The target is a HEAT repeat domain-containing protein from Actinomycetota, possibly a single domain of a longer chain.

Target sequence: MMLGLERRRLIRALVDGDEAERWAAAQALSGRSDRRTVRSVERILEDGGEDAPRAAAAYVLGFSGEIDAAALLARTLADREESVVVRAYAAEALGHLLQYETVLAEVRAAIRGGLRDPAAEVRFWSAFAAGVLGLQETHPHLVHLADTDGNEIAGWWTVAEEAEWALRVLNGEEDPPLPQRA

The site spans several helices and their adjoining loops and is rich in aromatic side chains. A 69-residue minibinder engaged it mainly through two helices.

Starting binder: MRSRKERDKALVRYFQRLADAADQLDDEAYERVLRKAHSSYVRLVEGGSSDDVIAILEDVIDRLEEARR

Predicted structure:
């Protein structure tokens, strides 16, 4: 009863809220793994609404603990008709979802594709996901990005620097060096 | 194939790296890092991550909260 009303309020804020309300709702929905909540958030991402609610939906799915959401996130990342911001959030969300036994082939393929995405932000967050998920097959392309991709993500650092972190994680390094600059 | 513990550890080390570099992030990126750290904490606790992994993330969150702009 009261939990159902709170869930509906948070979902409404995710879709219709201003930026602050939306991200507060996204944080409040994080960790809620009940199937009804996850399904509601998946529909936001699947439906052709505005980018900001859909990006927040991808964020929530990444912290849902619901491994079944991984396929939707992978399809979102792989969809070149999808906006850069939503693809980038999908890539990051896959790293947070933490698939424990087997990373789905579709997820592996989507991340490999994301490392070659025309948008630097998508390449950046795909490198993050490849490192966290331990996708050893991505090692050669991560080397290429680390050597060549000097594109800086606003407020962050370069794709090359993120790829270098991912490589060190894949190589078993515990405390990879900090980036020299943001 | 990376084990669950290894993946959890890689993730919290990434947050630790972000906390160490927090002064290089702009305000928007900083708030997104803090939000993600809180969301990851809830997920890792609910997912039954080991005490040592959770302790690292607790320290990260404490450091980020202390540095809050």
């Amino acid at each position: 009863m009261m939990l159902g009303l709170e869930r509906r309020r948070l979902i409404r804020a995710l879709v219709d809220g201003d930026e602050a309300e939306r991200w507060a709702a996204a944080q409040a929905l994080s960790g809620r793994s009940d199937r009804r909540t996850v399904r509601s958030v998946e529909r936001i991402l699947e439906d052709g609404g505005e980018d900001a609610p859909r990006a927040a939906a991808a964020y929530v799915l990444g912290f849902s603990g619901e491994i079944d959401a991984a396929a939707l996130l992978a399809r979102t990342l792989a969809d070149r008709e999808e906006s850069v911001v939503v693809r980038a959030y999908a890539a990051e969300a896959l790293g947070h979802l933490l698939q424990y036994e087997t990373v789905l082939a579709e997820v592996r393929a989507a991340i490999r594709g994301g490392l070659r995405d025309p948008a630097a932000e998508v390449r950046f967050w795909s490198a993050f996901a490849a490192g966290v998920l331990g996708l050893q097959e991505t090692h050669p392309h991560l080397v290429h990005l680390a050597d060549t991709d000097g594109n800086e993500i606003a407020g962050w650092w370069t794709v090359a620097e993120e790829a270098e972190w991912a490589l060190r994680v894949l190589n078993g390094e515990e405390d990879p060096p900090l980036p020299q600059r943001a | 194939m990376r084990s669950r513990k290894e993946r959890d550890k890689a993730l919290v080390r990434y947050f630790q790296r972000l906390a160490d570099a927090a002064d290089q992030l702009d305000d928007e990126a900083y708030e997104r890092v803090l939000r993600k750290a809180h969301s990851s904490y809830v997920r890792l606790v609910e997912g039954g991550s080991s005490d040592d992994v959770i302790a690292i993330l607790e320290d990260v969150i404490d450091r980020l909260e202390e540095a809050r702009r």

The binder's first helix lay against target Phe128, Trp157 and Trp165, and its second against target Tyr59, Phe63 and Trp156. All structures and effects described here were computed from models of the interface, not measured. Each variant was compared with the parent, the best design up to that point.

S39D/S40V changed two serines in the second helix. Both touched target Phe63, and Ser39 also hydrogen bonded to target Ser30 and Tyr59. Predicted affinity decreased sharply. Asp39 kept the bond to Tyr59 but not to Ser30, Val40 still met Phe63, and the binder shifted, losing the salt bridge from its Arg17 to target Glu162. The serines may suit a close fit here.

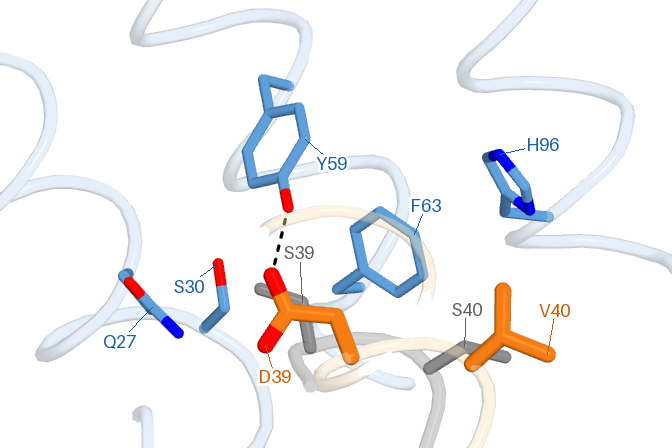
S39D/S40V near target Ser30, Tyr59 and Phe63, with old side chains gray, new ones orange and target residues blue. Only one of the repeated predictions is pictured each time, with dashes for its possible hydrogen bonds; the text follows the consensus of the predictions, so the two can differ.

K36E reversed the charge of a lysine that lay against target Tyr59 and Phe63 and formed a salt bridge with target Glu92. The variant ranked much worse, and its position on the target was uncertain. In this parent, the glutamate probably faced Glu92 with nothing to offset the repulsion.

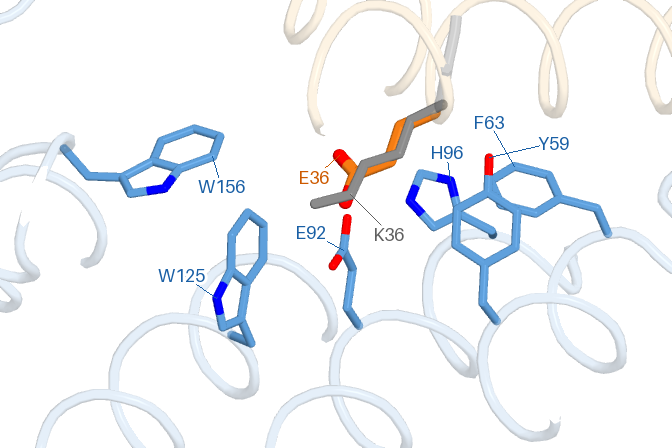
K36E laid onto the parent's pose, near target Tyr59, Phe63 and Glu92.

E46K replaced a second-helix glutamate that only grazed target Gly31. The substitution was predicted to be strongly deleterious. Lys46 gained a hydrogen bond to the Gly31 backbone, so lost contacts do not explain this; a positive charge close to target Arg32 may have been unfavorable.

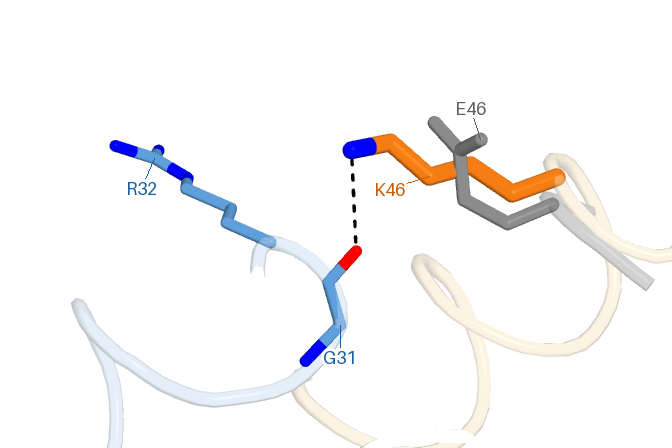
E46K beside target Gly31 and Arg32.

D26L altered the loop between the binder's helices, where Asp26 rested on target Gly155. The modelled interface deteriorated badly, leaving no reliable placement. Aspartate often stabilizes turns and helix starts, a role leucine may have been unable to fill.

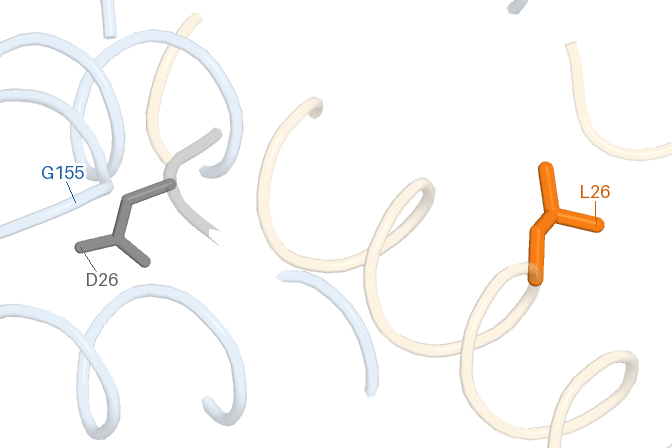
D26L laid onto the parent's pose, beside target Gly155.

S39D was then made alone, removing the hydroxyl that bonded to target Ser30 and Tyr59. This variant was predicted to bind far more weakly. Asp39 still touched Ser30 but hydrogen bonded only to Tyr59, and binder Lys36 lost its backbone bond to that tyrosine. A partly buried carboxylate is probably a poor replacement for a small, neutral group that can donate a hydrogen bond.

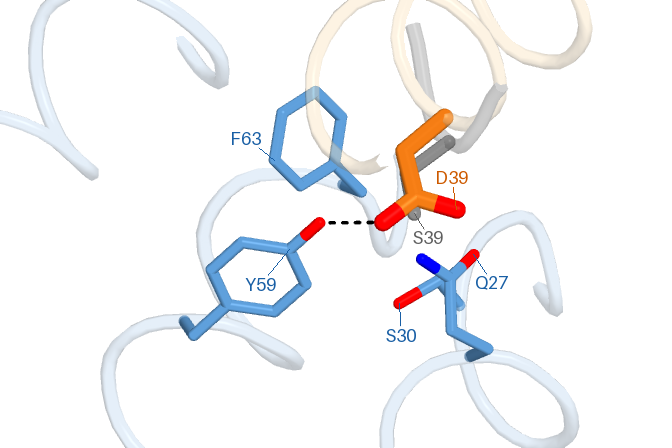
S39D among target Gln27, Ser30, Tyr59 and Phe63.

R17L replaced a first-helix arginine that lay along target Trp157, Trp165 and Leu178 and paired with target Glu162. Predicted affinity decreased. Leu17 retained the contacts with Trp165 and Leu178 but not the others, suggesting that a hydrophobic side chain supplies only part of what arginine offers this aromatic, acidic region.

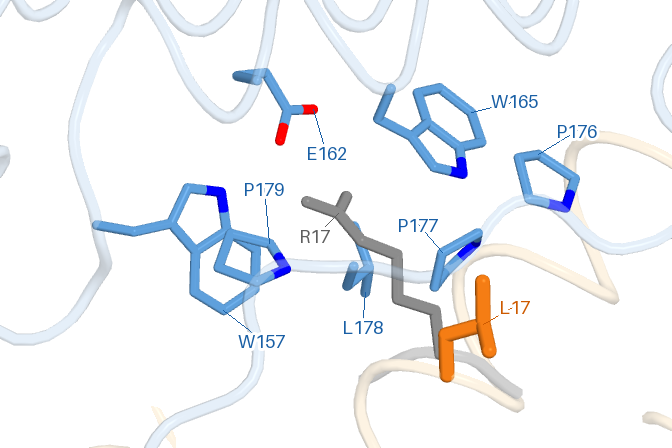
R17L near target Trp157, Glu162, Trp165 and Leu178.

L18Y/S39V changed both helices: Leu18 had sat against target Trp156 and Trp157, and Ser39 had bonded to target Ser30 and Tyr59. The pair ranked far below the parent and could not be placed with confidence. Tyrosine may have crowded the tryptophans, and valine has no hydroxyl, but their effects could not be separated.

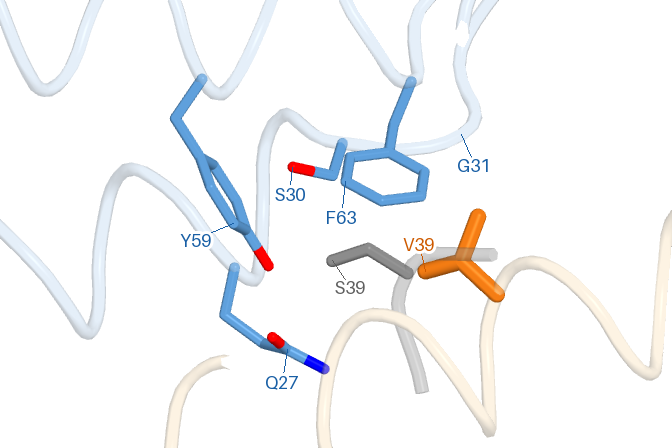
S39V near target Ser30, Tyr59 and Phe63.

K9R/R13L affected the first helix, where Lys9 brushed target Glu174 and Arg13 formed a salt bridge with target Asp175. The modelled interface deteriorated greatly, and no dependable binding mode emerged. Removing a positive charge beside this acidic loop is a possible cause, although neither substitution was tested alone.

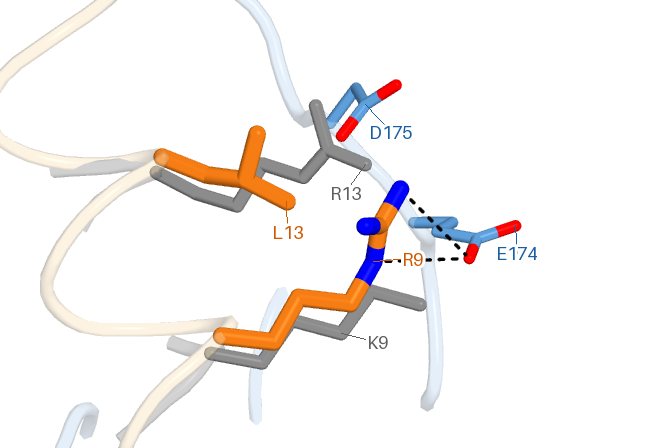
K9R/R13L beside target Glu174 and Asp175.

L18M/D20F exchanged the leucine on target Trp156 and Trp157, along with an aspartate that had no consistent target contact. Predicted affinity fell steeply, and the pose was poorly defined. Flexible methionine may have fitted less snugly, or an exposed phenylalanine may have disturbed the binder.

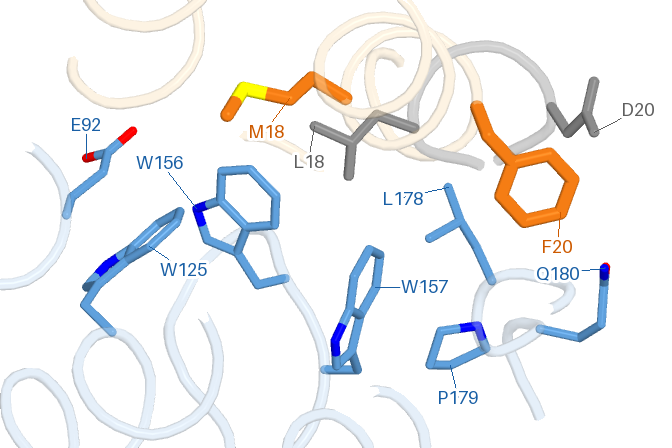
L18M/D20F with target Trp156, Trp157 and Leu178 among the residues drawn.

L18Q/E46R again replaced the leucine on the target's tryptophan pair, together with the glutamate at the edge of target Gly31. The combination was predicted to be highly deleterious and gave no trustworthy pose. Glutamine would bring a polar group to a hydrophobic contact, while arginine would repeat the charge reversal of E46K. Either could have been responsible.

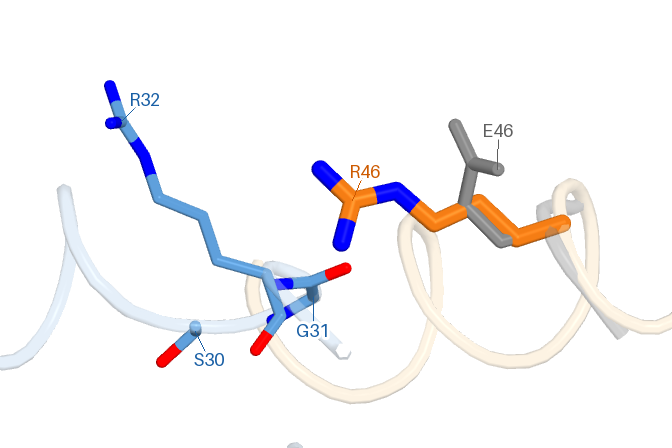
E46R laid onto the parent's pose, near target Ser30, Gly31 and Arg32.

S40Q lengthened the serine that touched target Phe63. The variant ranked worse. Gln40 kept that contact and added a hydrogen bond to target His96, so the contacts leave the result unexplained. Immobilizing a longer polar side chain may have cost more than the bond returned.

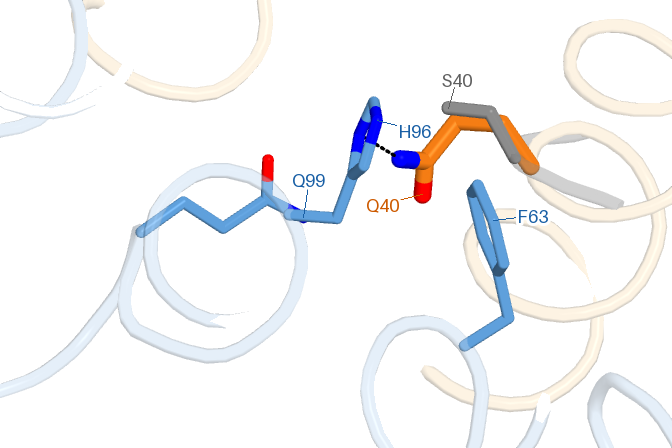
S40Q near target Phe63, His96 and Gln99.

Q24F/R35Y introduced two aromatic rings. Gln24 had been marginally in contact with target Gly155 and Gln180, whereas Arg35 lay across target Trp23, Gln27 and Tyr59. Much weaker binding was predicted, with no settled pose. A rigid tyrosine may not follow this surface as arginine does, though Phe24 could also have been at fault.

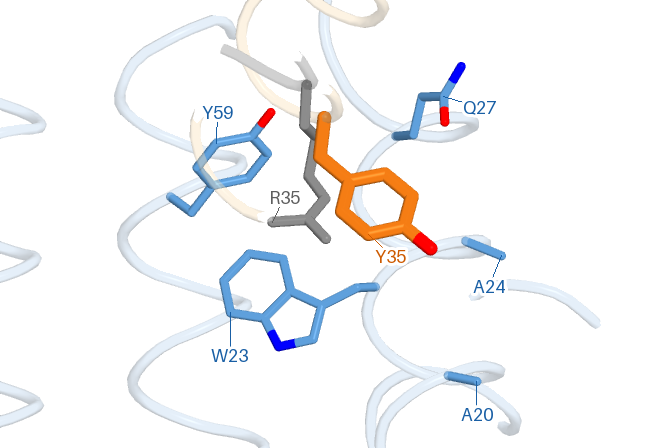
R35Y near target Trp23, Gln27 and Tyr59.

A29V/S40Q enlarged two second-helix residues, Ala29 on target Gly155 and Trp156 and Ser40 on target Phe63. The modelled interface deteriorated. Val29 kept the alanine's partners, and Gln40 hydrogen bonded to target His96 and Gln99. Since S40Q was also unfavorable alone, valine's own effect remained unclear.

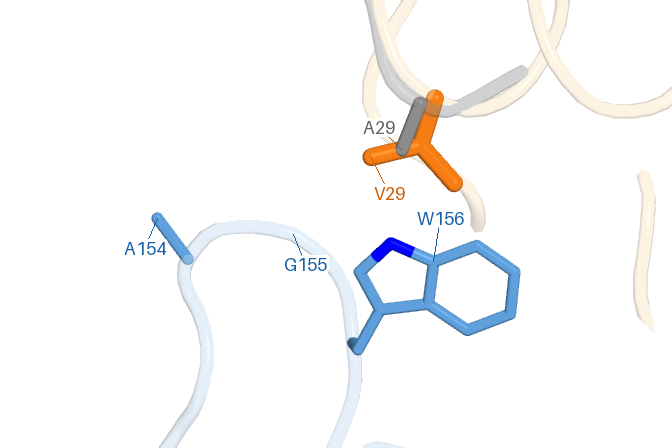
A29V beside target Ala154, Gly155 and Trp156.

R7F replaced a first-helix arginine that touched target Gln99 and hydrogen bonded to its backbone. Predicted affinity decreased substantially. Phe7 reached target Val132 and Leu133, but the hydrogen bond was gone and the binder moved, pulling its Ser40 and Arg43 off target Phe63. The new hydrophobic contact apparently came at the expense of the overall fit.

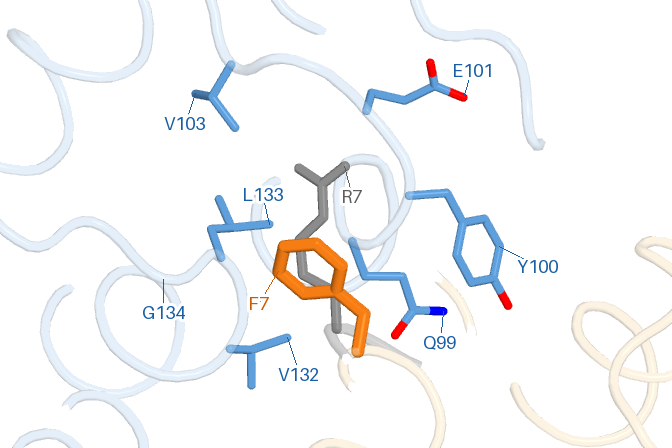
R7F near target Gln99, Val132 and Leu133.

S39T/S40I put β-branched side chains in place of the serines that faced target Ser30, Tyr59 and Phe63. The variant ranked much worse and had no reliable pose. Threonine retains a hydroxyl, so added bulk or the lower helix propensity of threonine may have mattered, but the isoleucine's share is unknown.

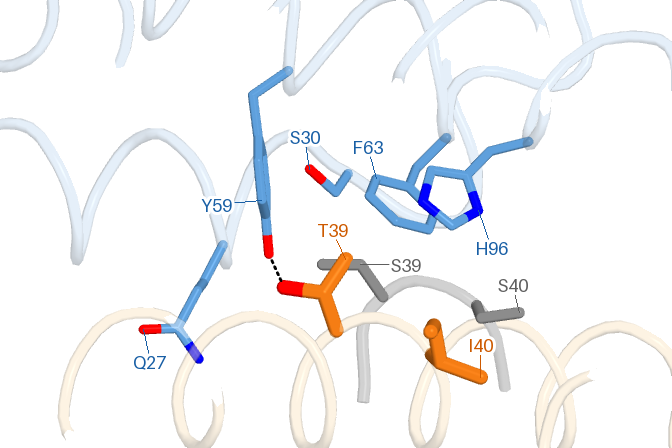
S39T/S40I near target Ser30, Tyr59, Phe63 and His96.

R17D reversed the charge of the arginine that paired with target Glu162 and lay on target Trp157, Trp165 and Leu178. It was predicted to be severely deleterious, and the binder's placement became uncertain. Aspartate is short and would carry negative charge into an acidic neighborhood, which may explain why it fared worse than leucine.

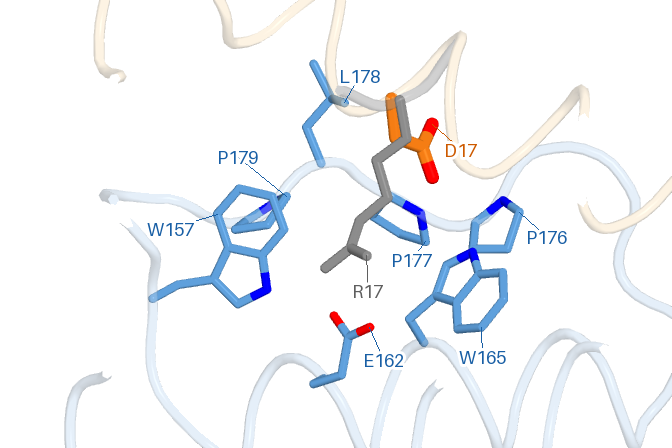
R17D laid onto the parent's pose, near target Trp157, Glu162 and Trp165.

A10I/A21N enlarged two first-helix alanines. Ala10 had made only glancing contact with target Val132, Trp165 and Val169, and Ala21 with target Trp157. The variant was predicted to bind more tightly and became the parent. Ile10 packed against Trp165 and Val169, while Asn21 hydrogen bonded to target Gln180 and the backbone of target Pro179. Filling a hydrophobic gap and engaging the target's tail may both have helped, though neither was isolated. The gain came despite the loss of salt bridges from binder Arg13 to target Asp175 and from binder Arg17 to target Glu162.

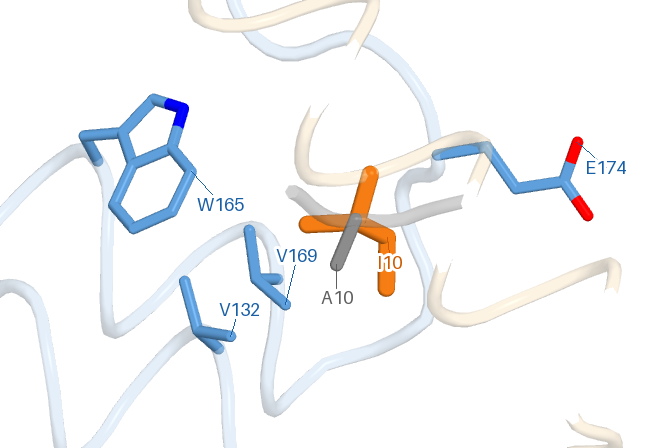
A10I near target Val132, Trp165 and Val169.

K36E was tried again in this new parent, where Lys36 touched target Tyr59 and still paired with target Glu92. The modelled interface improved, and the substitution was kept. Glu36 lay against target Tyr59 and Phe63, with its charge near Glu92. However, the binder's own Arg32 now formed a salt bridge with Glu92 and packed against target Tyr89. That arginine probably compensated for the lysine, an arrangement that A10I/A21N may have made accessible.

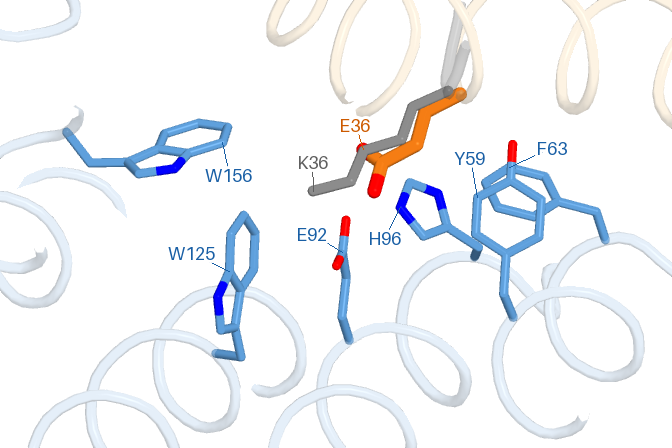
K36E near target Tyr59, Phe63 and Glu92.

The best design overall was A10I/A21N/K36E, which ranked far better than the start and had a confidently predicted interface.

Final binder: MRSRKERDKILVRYFQRLADNADQLDDEAYERVLREAHSSYVRLVEGGSSDDVIAILEDVIDRLEEARR

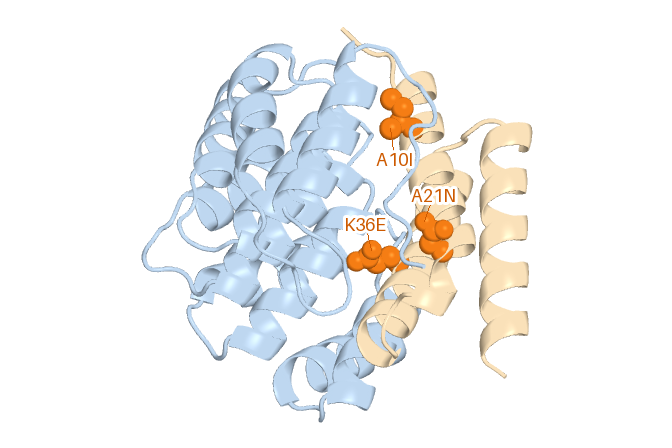
The final complex, with the target pale blue, the binder pale orange and the side chains that differ from the start as orange spheres.

The predictions favor a first helix that covers the target's hydrophobic surface: binder Ile10 on Trp165 and Val169, Leu11 and Tyr14 on Phe128, and Leu18 on Trp156 and Trp157. Around these they favor polar side chains, with binder Arg7 at the target's Gln99–Tyr100 loop, Arg17 near its acidic residues and Asn21 bonding to its tail. The evidence for positions 10, 18 and 21 comes only from paired substitutions.

For the rest of the binder, the predictions favor Asp26 in the loop, small serines at 39 and 40 against target Tyr59 and Phe63, and Glu46, which ended in a salt bridge with target Arg32. Binder Arg35 spans target Trp23, Gln27 and Tyr59. Target Glu92 appears to need a positive partner, supplied by either binder Lys36 or binder Arg32.

The models argue against negative charge at binder positions 17 and 39, positive charge at 46, phenylalanine at 7, leucine at 26 and added bulk at 40. Glutamate at 36 was favored only when another residue paired with target Glu92, so a substitution rejected in one parent can be worth revisiting in another.